A leucine, its greasy side chain set between a histidine and a lysine, stood near the end of a helix in the target, deoxyribose-phosphate aldolase from Saprospiraceae. A helical minibinder of 94 residues was varied against this enzyme, and each mutant was compared with the parent sequence, meaning the best design up to that point. Nothing was measured at the bench: all structures and effects on binding were computed.

Target sequence: MELNNYIEYTLLKPNTTKLDIKELCREAMEHNFSGVCVPPFYVHTAAKLLEETNIKVITTIGYPMGYHAIPVKVEEAKRAIDEGVDEIEMMVNIAAVKDSNWSHVKNDIASVTTAAHLKGKKIKVILETSLLTVEEIKQLCAICCDIEVDCIKNATGVNGGRATIEMILLLKEEAKGIKIVAAGGVHTRAFALELIEAGVDKLGTSEGVQLLQ

Starting binder: GAEALVERLRGSARLYRPARAVTRDVRAGMRRARGAGSAERRRIRREIQDLRMDFLMAARLSDDWGEPYQDAVFALLKTLNRDANAVLDAPTND

Predicted complex (target, then binder):
Amino acid sequence: MELNNYIEYTLLKPNTTKLDIKELCREAMEHNFSGVCVPPFYVHTAAKLLEETNIKVITTIGYPMGYHAIPVKVEEAKRAIDEGVDEIEMMVNIAAVKDSNWSHVKNDIASVTTAAHLKGKKIKVILETSLLTVEEIKQLCAICCDIEVDCIKNATGVNGGRATIEMILLLKEEAKGIKIVAAGGVHTRAFALELIEAGVDKLGTSEGVQLLQ
Amino acid sequence: GAEALVERLRGSARLYRPARAVTRDVRAGMRRARGAGSAERRRIRREIQDLRMDFLMAARLSDDWGEPYQDAVFALLKTLNRDANAVLDAPTND
């Protein structure tokens, strides 16, 4: 399988410029990556640059901390969709998870998922698994399955979390029927291929071009 | 069905009438879509999407948002989305 079809080419640094986004999109077109993941501020720019292609535009919701108010996250999603996004990635409220406030966690995910699905868009939920116990991960996977979230992603990329084969296998077991994106620490082609063999559906990485070499 | 989910909202002065209205308006769009060609179906799809999004945004700001009503709102919108897509995704004769 060609590795480029798995890559969601990501640039989310706070100092990202419009020129950086133009170069990201150019490289994504050159290498035919699956998608680009850009800051919400640049969704329209990316959507315009990629409108004649099959490359998905992806952006973040409540990123990276996740503890934004639910109405704020819903409004972020609506605006990203209006600006041309294809898929959104929502950060889960880890504080609510740590308080075992599962009602809030479910309402948070359900509200943003409903907003995406009402407009025919796909949603990923970012779990940040490095901050969670196994039991908390299992509970989040069950909630995502019940709500019918389209995809889960293990890490934001900003809290030091790394993808591991063990974590991917846990997510595959617990979130049956949901696609998985791996991110964090994917620096080599060999590891990227190992993650794919373990059942990852996409890779979120800022090093997409390097991985092809 | 959608009727049963709307009736779960009967106790909410702020959510019941808007839920009835959005259900009625989505169903009217579905009836129009059954006789429409591809271009008009795309227009109707956007109208129905906007109706449901506007309802969701207003419902979440309502004083009645929360238990026991929020799950009925999510279920209603999920049901209306599935019903509308079944009509809008059906093959056309054009």
């Amino acid at each position: 399988m060609e590795l480029n079809n798995y890559i969601e080419y990501t640039l989310l640094k706070p100092n990202t410029t419009k020129l950086d986004i133009k170069e990201l999109c150019r490289e994504a077109m050159e290498h035919n990556f699956s998608g680009v993941c850009v800051p919400p501020f640049y969704v329209h720019t990316a959507a315009k640059l990629l409108e004649e292609t099959n490359i998905k535009v992806i952006t973040t919701i409540g990123y990276p901390m996740g503890y934004h108010a639910i109405p704020v996250k819903v409004e972020e999603a609506k605006r990203a969709i209006d600006e041309g996004v294809d898929e959104i990635e929502m950060m889960v409220n880890i504080a609510a998870v740590k308080d075992s406030n599962w009602s809030h966690v479910k309402n948070d995910i359900a509200s943003v998922t409903t907003a995406a699905h009402l407009k025919g868009k796909k949603i990923k939920v970012i779990l940040e698994t490095s901050l969670l116990t196994v039991e908390e991960i299992k509970q989040l996977c069950a909630i995502c399955c019940d709500i019918e979230v389209d995809c889960i992603k293990n890490a934001t990329g900003v809290n030091g979390g790394r993808a591991t084969i063990e974590m991917i296998l846990l997510l595959k077991e617990e979130a049956k029927g949901i696609k998985i994106v791996a991110a964090g620490g994917v620096h080599t082609r060999a590891f990227a291929l190992e993650l794919i063999e373990a059942g990852v559906d996409k890779l979120g990485t800022s090093e997409g071009v390097q991985l092809l070499q | 069905g959608a009727e049963a989910l709307v009736e779960r909202l009967r106790g909410s002065a702020r959510l019941y009438r808007p839920a009835r209205a959005v259900t009625r308006d989505v169903r009217a769009g579905m009836r129009r879509a059954r006789g429409a060609g591809s271009a008009e179906r795309r227009r109707i799809r956007r109208e129905i999407q906007d109706l449901r999004m506007d309802f969701l945004m207003a419902a979440r700001l309502s004083d009645d948002w929360g238990e026991p009503y929020q799950d009925a709102v999510f279920a209603l919108l999920k049901t209306l989305n599935r019903d509308a897509n079944a009509v809008l995704d059906a093959p056309t004769n054009d």

## Mutant 1: L56N

The substitution L56N put a small polar amide in place of Leu56, in helix 3 of the binder. The starting design had no reliable placement on the target, so the leucine had no assignable partners. After L56N, the binder was predicted to hold the target more loosely than the parent sequence did. The mutant could not be placed reliably either, leaving no contacts to explain the result, and it was set aside.

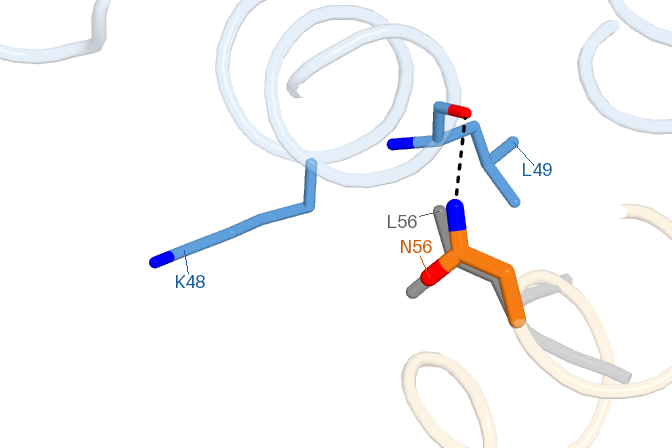
L56N is shown near target Lys48 and Leu49, with the old binder laid onto the new pose, the old side chain gray, the new one orange and target residues blue. In every panel, a dashed line is a polar contact in that particular model; the text follows the consensus of the predictions, so the two can differ.

## Mutant 2: R52M+L77R

This mutant removed a positive charge from binder helix 3, at Arg52, and added one to helix 4, at Leu77. Neither original residue had defined contacts. Once R52M+L77R was introduced, the design became a weaker binder in the prediction. Its position on the target remained uncertain, and the effects of the two substitutions could not be separated. The pair was not kept.

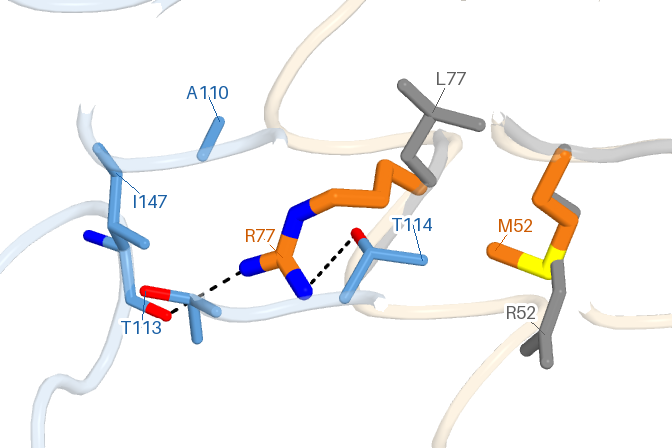
R52M+L77R is shown with target Ala110, Thr113, Thr114 and Ile147, the old binder overlaid on the new pose.

## Mutant 3: M53I

Binder Met53, in helix 3 and likewise without assignable partners, was exchanged for isoleucine, which is also nonpolar but is shorter and branches close to the backbone. In the model, M53I appeared to leave the design worse at binding the target. No trustworthy arrangement of the complex emerged, so a preference for methionine's reach or flexibility was only a conjecture. Met53 stayed.

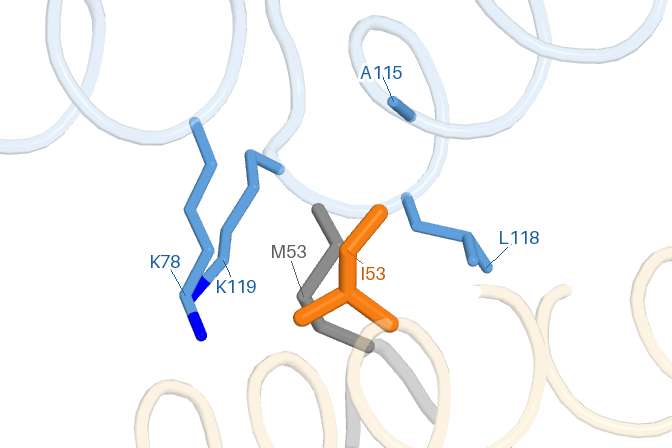
M53I is shown among target Lys78, Ala115, Leu118 and Lys119.

## Mutant 4: M53Q

The same binder methionine was next replaced by glutamine, which has a similar length but a polar tip. With M53Q, the binder's computed hold on the target was looser than that of the parent sequence. The complex was again ill defined. Taken with the isoleucine result, this suggested that neither length nor nonpolar character alone could stand in for methionine, and the substitution was dropped.

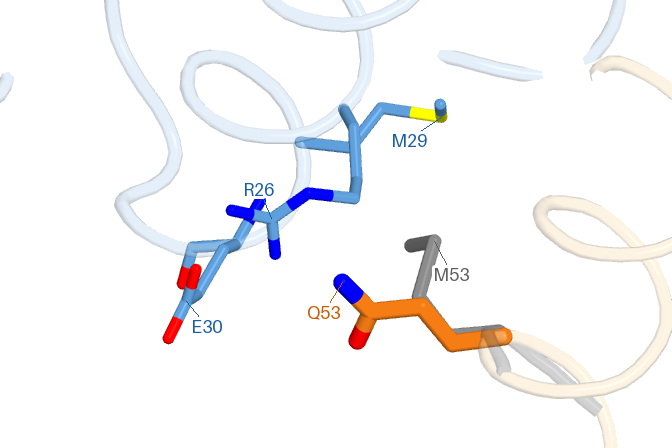
M53Q is shown with target Arg26, Met29 and Glu30, the old binder superimposed on the new pose.

## Mutant 5: Q49R

Binder Gln49 lay about one turn earlier in helix 3, with no established contacts, and Q49R gave it a longer, positively charged side chain. Once the arginine was in place, the design became a weaker predicted binder. There was still no dependable structure from which to draw a reason. The starting design remained the parent sequence.

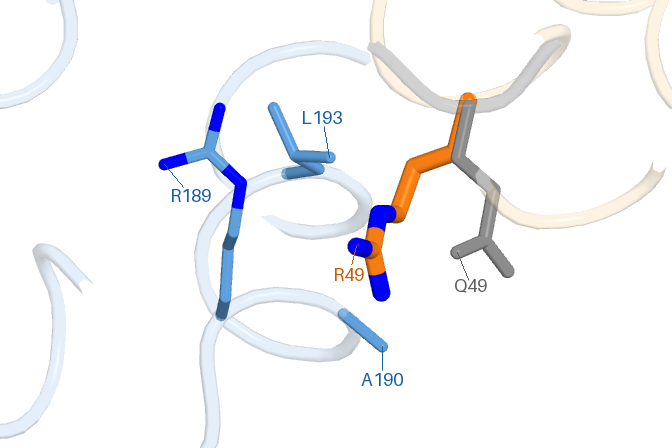
Q49R is shown with target Arg189, Ala190 and Leu193, the old binder laid onto the new pose.

## Mutant 6: R60I+L61E

Two neighbors late in binder helix 3, neither with known partners, changed in opposite directions. Charged Arg60 became a nonpolar isoleucine, and nonpolar Leu61 became a charged glutamate. In the model, R60I+L61E appeared to leave the design far better at binding the target.

The binder now took up a well-defined position, with its Ile60 resting against target Pro71 and Val74 and its Glu61 against target Pro71. Proline and valine offer a hydrocarbon surface, which plausibly suited a compact isoleucine better than an arginine, whose charge is costly to shield from water. The glutamate may have lent its nonpolar stem to the contact while keeping its charge exposed. Neither substitution could be credited alone, and both passed into the new parent sequence.

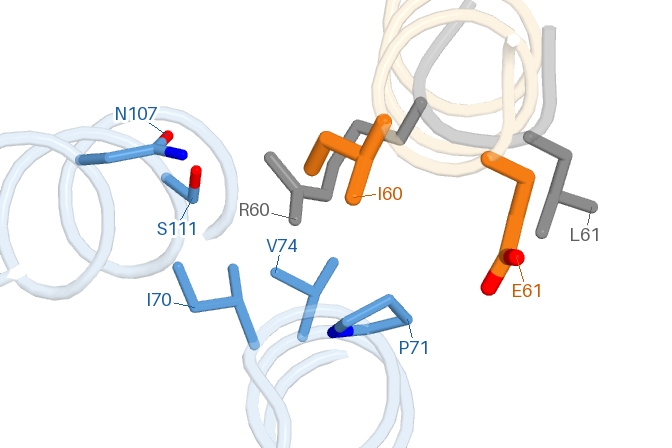
R60I+L61E is shown with target Ile70, Pro71, Val74, Asn107 and Ser111.

## Mutant 7: G66E

Binder Gly66, in the loop between helices 3 and 4, made no lasting contact with the target and was changed to glutamate. After G66E, the binder was predicted to grip the target more tightly than the parent sequence did.

Glu66 found no consistent partner either, but the adjacent binder residue, Glu67, gained a hydrogen bond to target Ser103. The benefit was therefore probably indirect. Glycine allows the backbone unusual freedom, and replacing it may have steadied the start of helix 4. G66E was carried forward.

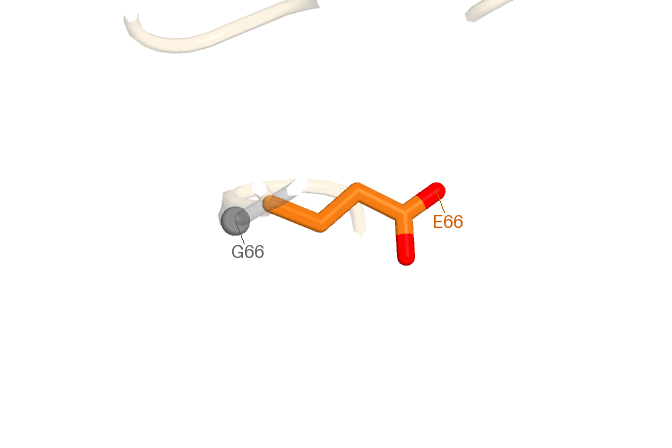
G66E is shown with no target residue near enough to be drawn.

## Mutant 8: M53E

In the parent sequence, binder Met53 now lay against target Lys78, Ala115 and Lys119. M53E placed a negative charge beside those lysines. Once it was introduced, the design became a weaker binder by computation.

Glu53 still touched target Lys78 and formed a salt bridge with target Lys119, but the contact with Ala115 disappeared, and binder Asp50 lost its own salt bridge to Lys119. Binder Met57 also shifted from target Glu75 to Val74. The new ion pair thus seemed merely to replace an existing one, at the cost of nonpolar packing. A need for a long, flexible, nonpolar side chain would fit the isoleucine, glutamine and glutamate results alike. Met53 was retained.

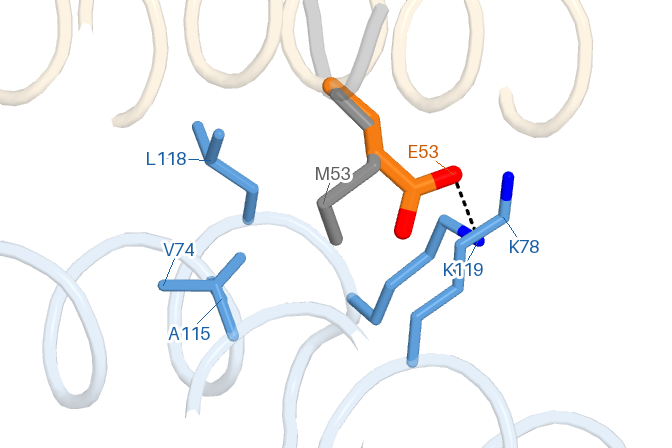
M53E is shown with target Val74, Lys78, Ala115, Leu118 and Lys119.

## Mutant 9: L56E

Binder Leu56, in helix 3, sat against target Thr114 and Ala115. L56E replaced it with a charged side chain of roughly similar size. In the model, this appeared to leave the design far worse at binding the target.

The binder no longer had a reliable placement. A likely reason was that threonine and alanine offer no countercharge to repay the removal of water from a carboxylate. The earlier asparagine result, although obtained in a different background, was also consistent with a need for a nonpolar residue here. The parent sequence was unchanged.

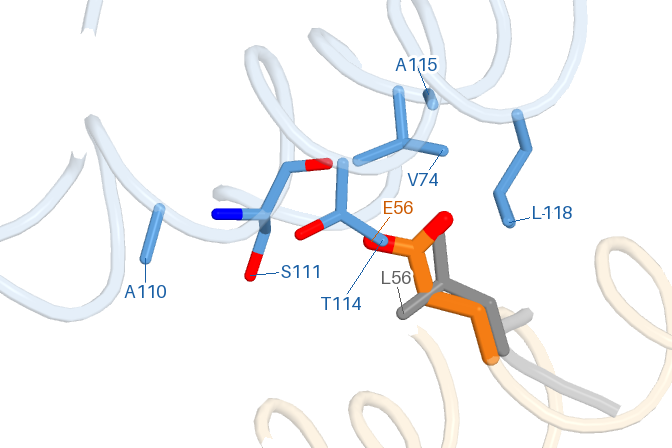
L56E is shown with target Val74, Ala110, Ser111, Thr114, Ala115 and Leu118.

## Mutant 10: G35R+N81L

This mutant put arginine at binder Gly35, a helix 2 residue with no persistent target contact, and leucine at binder Asn81 in helix 4. The asparagine had hydrogen-bonded to the backbone of target His117 and leaned on target Leu118, the leucine near the helix end. After G35R+N81L, the binder was expected to hold the target far more loosely than the parent sequence did.

The complex became too uncertain for contacts to be assigned. A leucine side chain cannot make the asparagine's hydrogen bond, which may have mattered, but an effect of Arg35 on the binder's own fold could not be excluded. Both substitutions were discarded.

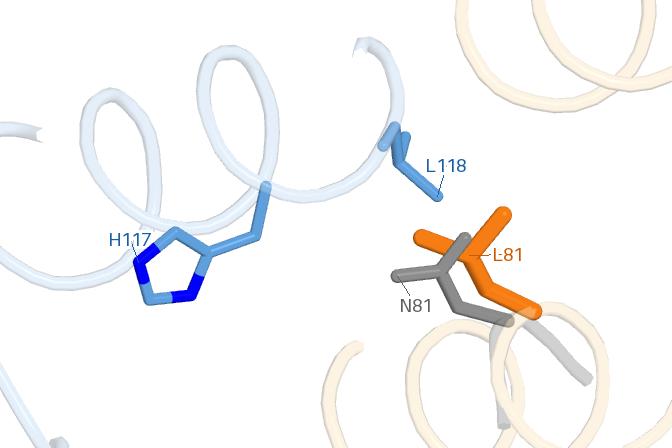
N81L is shown beside target His117 and Leu118, the mutant laid onto the earlier design's pose.

## Mutant 11: L56V+K78Q

Binder Leu56, in contact with target Thr114 and Ala115, was shortened to valine. At the same time the binder's own Lys78, in helix 4 and salt-bridged to target Glu148, became a neutral glutamine. Once L56V+K78Q was introduced, the design became a much weaker binder in the prediction.

No dependable binding geometry remained. Valine may have been too short to fill the leucine's space, and glutamine could not preserve the ion pair. Either loss, or both, might have been responsible, and neither substitution was kept.

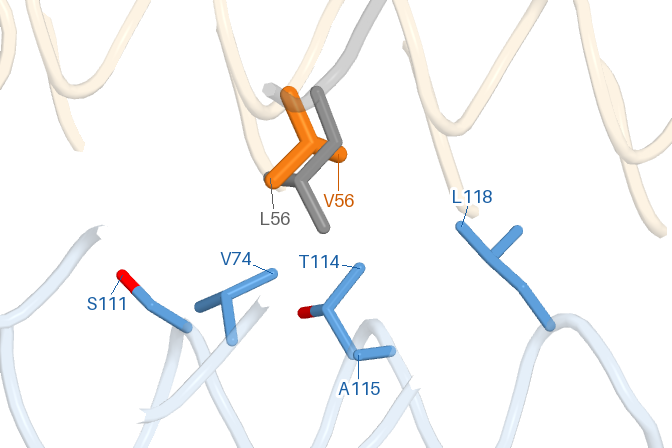
L56V is shown with target Val74, Ser111, Thr114, Ala115 and Leu118.

## Mutant 12: F74L

Binder Phe74, in helix 4, covered target Ala110 and Ser111. F74L kept the position nonpolar while removing the aromatic ring. As modelled, the substitution appeared to leave the design far worse at binding the target.

Leu74 touched target Thr114 instead. Nearby, binder Glu67 lost its hydrogen bond to target Ser103, and binder Gln70 parted from target Asn107. Small residues such as alanine and serine leave a shallow stretch on a helix surface, and the broad ring probably filled it in a way that also kept the start of helix 4 seated. Phe74 stayed.

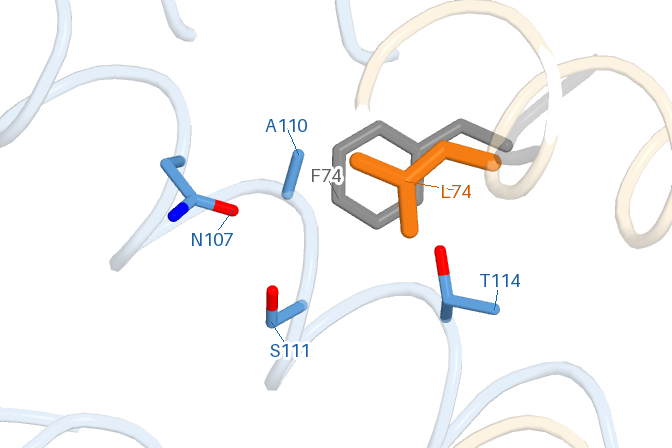
F74L is shown with target Asn107, Ala110, Ser111 and Thr114.

## Mutant 13: E61D+N81V

Binder Glu61, which rested on target Pro71, was shortened to aspartate. Binder Asn81, the partner of target His117 and Leu118, became valine. After E61D+N81V, the binder's predicted hold was far looser than that of the parent sequence.

The binder sat differently on the target, with Asp61 forming a salt bridge to target Lys18 and Val81 making no sustained contact. That salt bridge belonged to another arrangement and added nothing to the original interface. Reduced reach at position 61 or the missing hydrogen bond at position 81 could have prompted the move. The mutant was set aside.

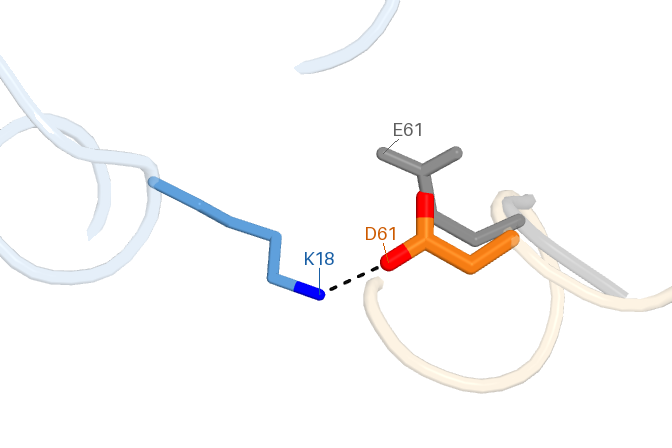
E61D is shown with target Lys18, the old binder overlaid on the new pose.

## Mutant 14: R52M

Binder Arg52, in helix 3, lay against target Leu118, and R52M was now made on its own. Once it was introduced, the design became a tighter predicted binder.

Met52 kept the contact with Leu118, and binder Leu77 now reached that leucine too, although binder Asp71 lost a salt bridge to target Lys106. A more complete nonpolar enclosure of Leu118 apparently outweighed the lost ion pair. The result also cast suspicion on L77R in the earlier R52M+L77R mutant, though the parent sequence had changed since then. R52M was carried forward.

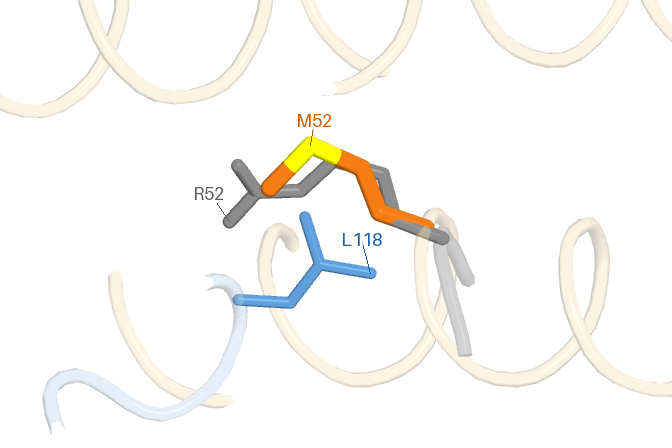
R52M is shown beside target Leu118.

## Mutant 15: L77F+N81W

Two residues of binder helix 4 were enlarged to aromatics. Leu77 had touched target Thr114 and Leu118, while Asn81 had bonded to the backbone of target His117 and touched Leu118. In the model, L77F+N81W appeared to leave the design far worse at binding the target.

Phe77 kept the leucine's partners and Trp81 still met Leu118, but the hydrogen bond to His117 was gone. Binder Gln49 gained a hydrogen bond to the backbone of Leu118, and binder Met53 reached that residue as Leu56 lost touch with it. Binder Met57 moved from target Lys78 to Val74, and the salt bridge from binder Lys78 to target Glu148 broke. The added bulk probably shifted both helices, though neither ring could be blamed alone. The pair was not kept.

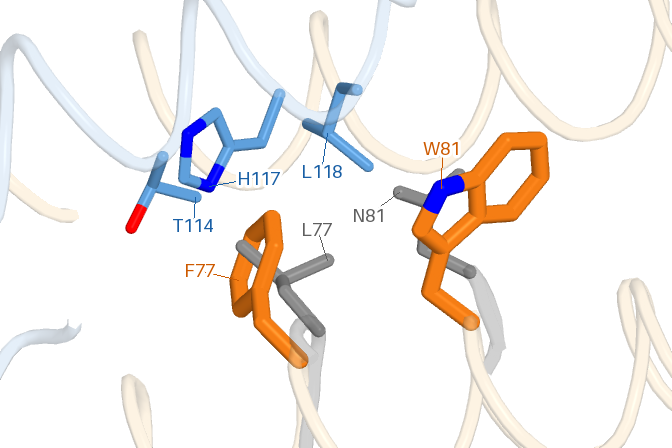
L77F+N81W is shown with target Thr114, His117 and Leu118.

## The resulting design

The best design overall was mutant 14, which carried R52M+R60I+L61E+G66E. It was predicted to bind far better than the starting design, through a confidently modelled interface.

Final binder: GAEALVERLRGSARLYRPARAVTRDVRAGMRRARGAGSAERRRIRREIQDLMMDFLMAAIESDDWEEPYQDAVFALLKTLNRDANAVLDAPTND

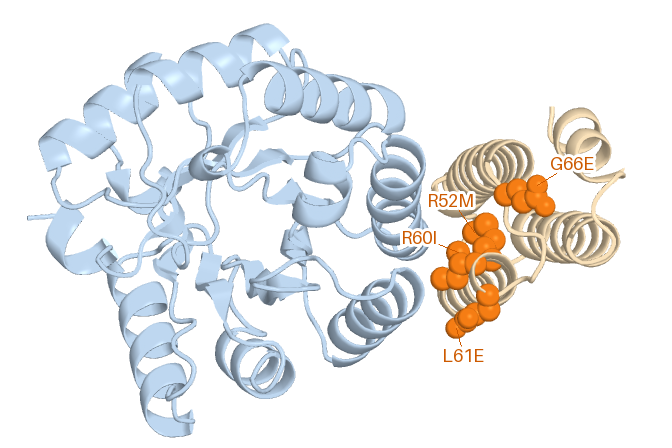
The whole final complex is shown with the target pale blue, the binder pale orange and the side chains that differ from the start as orange spheres.

The predictions favored a binder that laid a nonpolar face, built from helices 3 and 4, across the target's helices. Binder Met52, Leu56 and Leu77 surrounded target Leu118, with Leu56 also covering Thr114 and Ala115. A flexible methionine at binder position 53 suited target Ala115 and the nearby lysines, and an aromatic ring at position 74 suited target Ala110 and Ser111. Isoleucine at position 60, introduced together with glutamate at 61, suited the patch at target Pro71 and Val74.

Around this face, the favored design kept polar links from binder Asp50 to target Lys119, binder Trp65 to target Asn107, binder Glu67 to target Ser103, binder Lys78 to target Glu148, and binder Asn81 to the backbone of target His117. Glutamate was preferred to glycine at loop position 66. The predictions argued against polar or charged residues at binder positions 53 and 56, isoleucine at 53, and loss of the ring at 74. They also advised caution in shortening Leu56, enlarging Leu77, neutralizing binder Lys78 or replacing Asn81 with a hydrophobic residue, although each of those changes was only ever tested alongside another.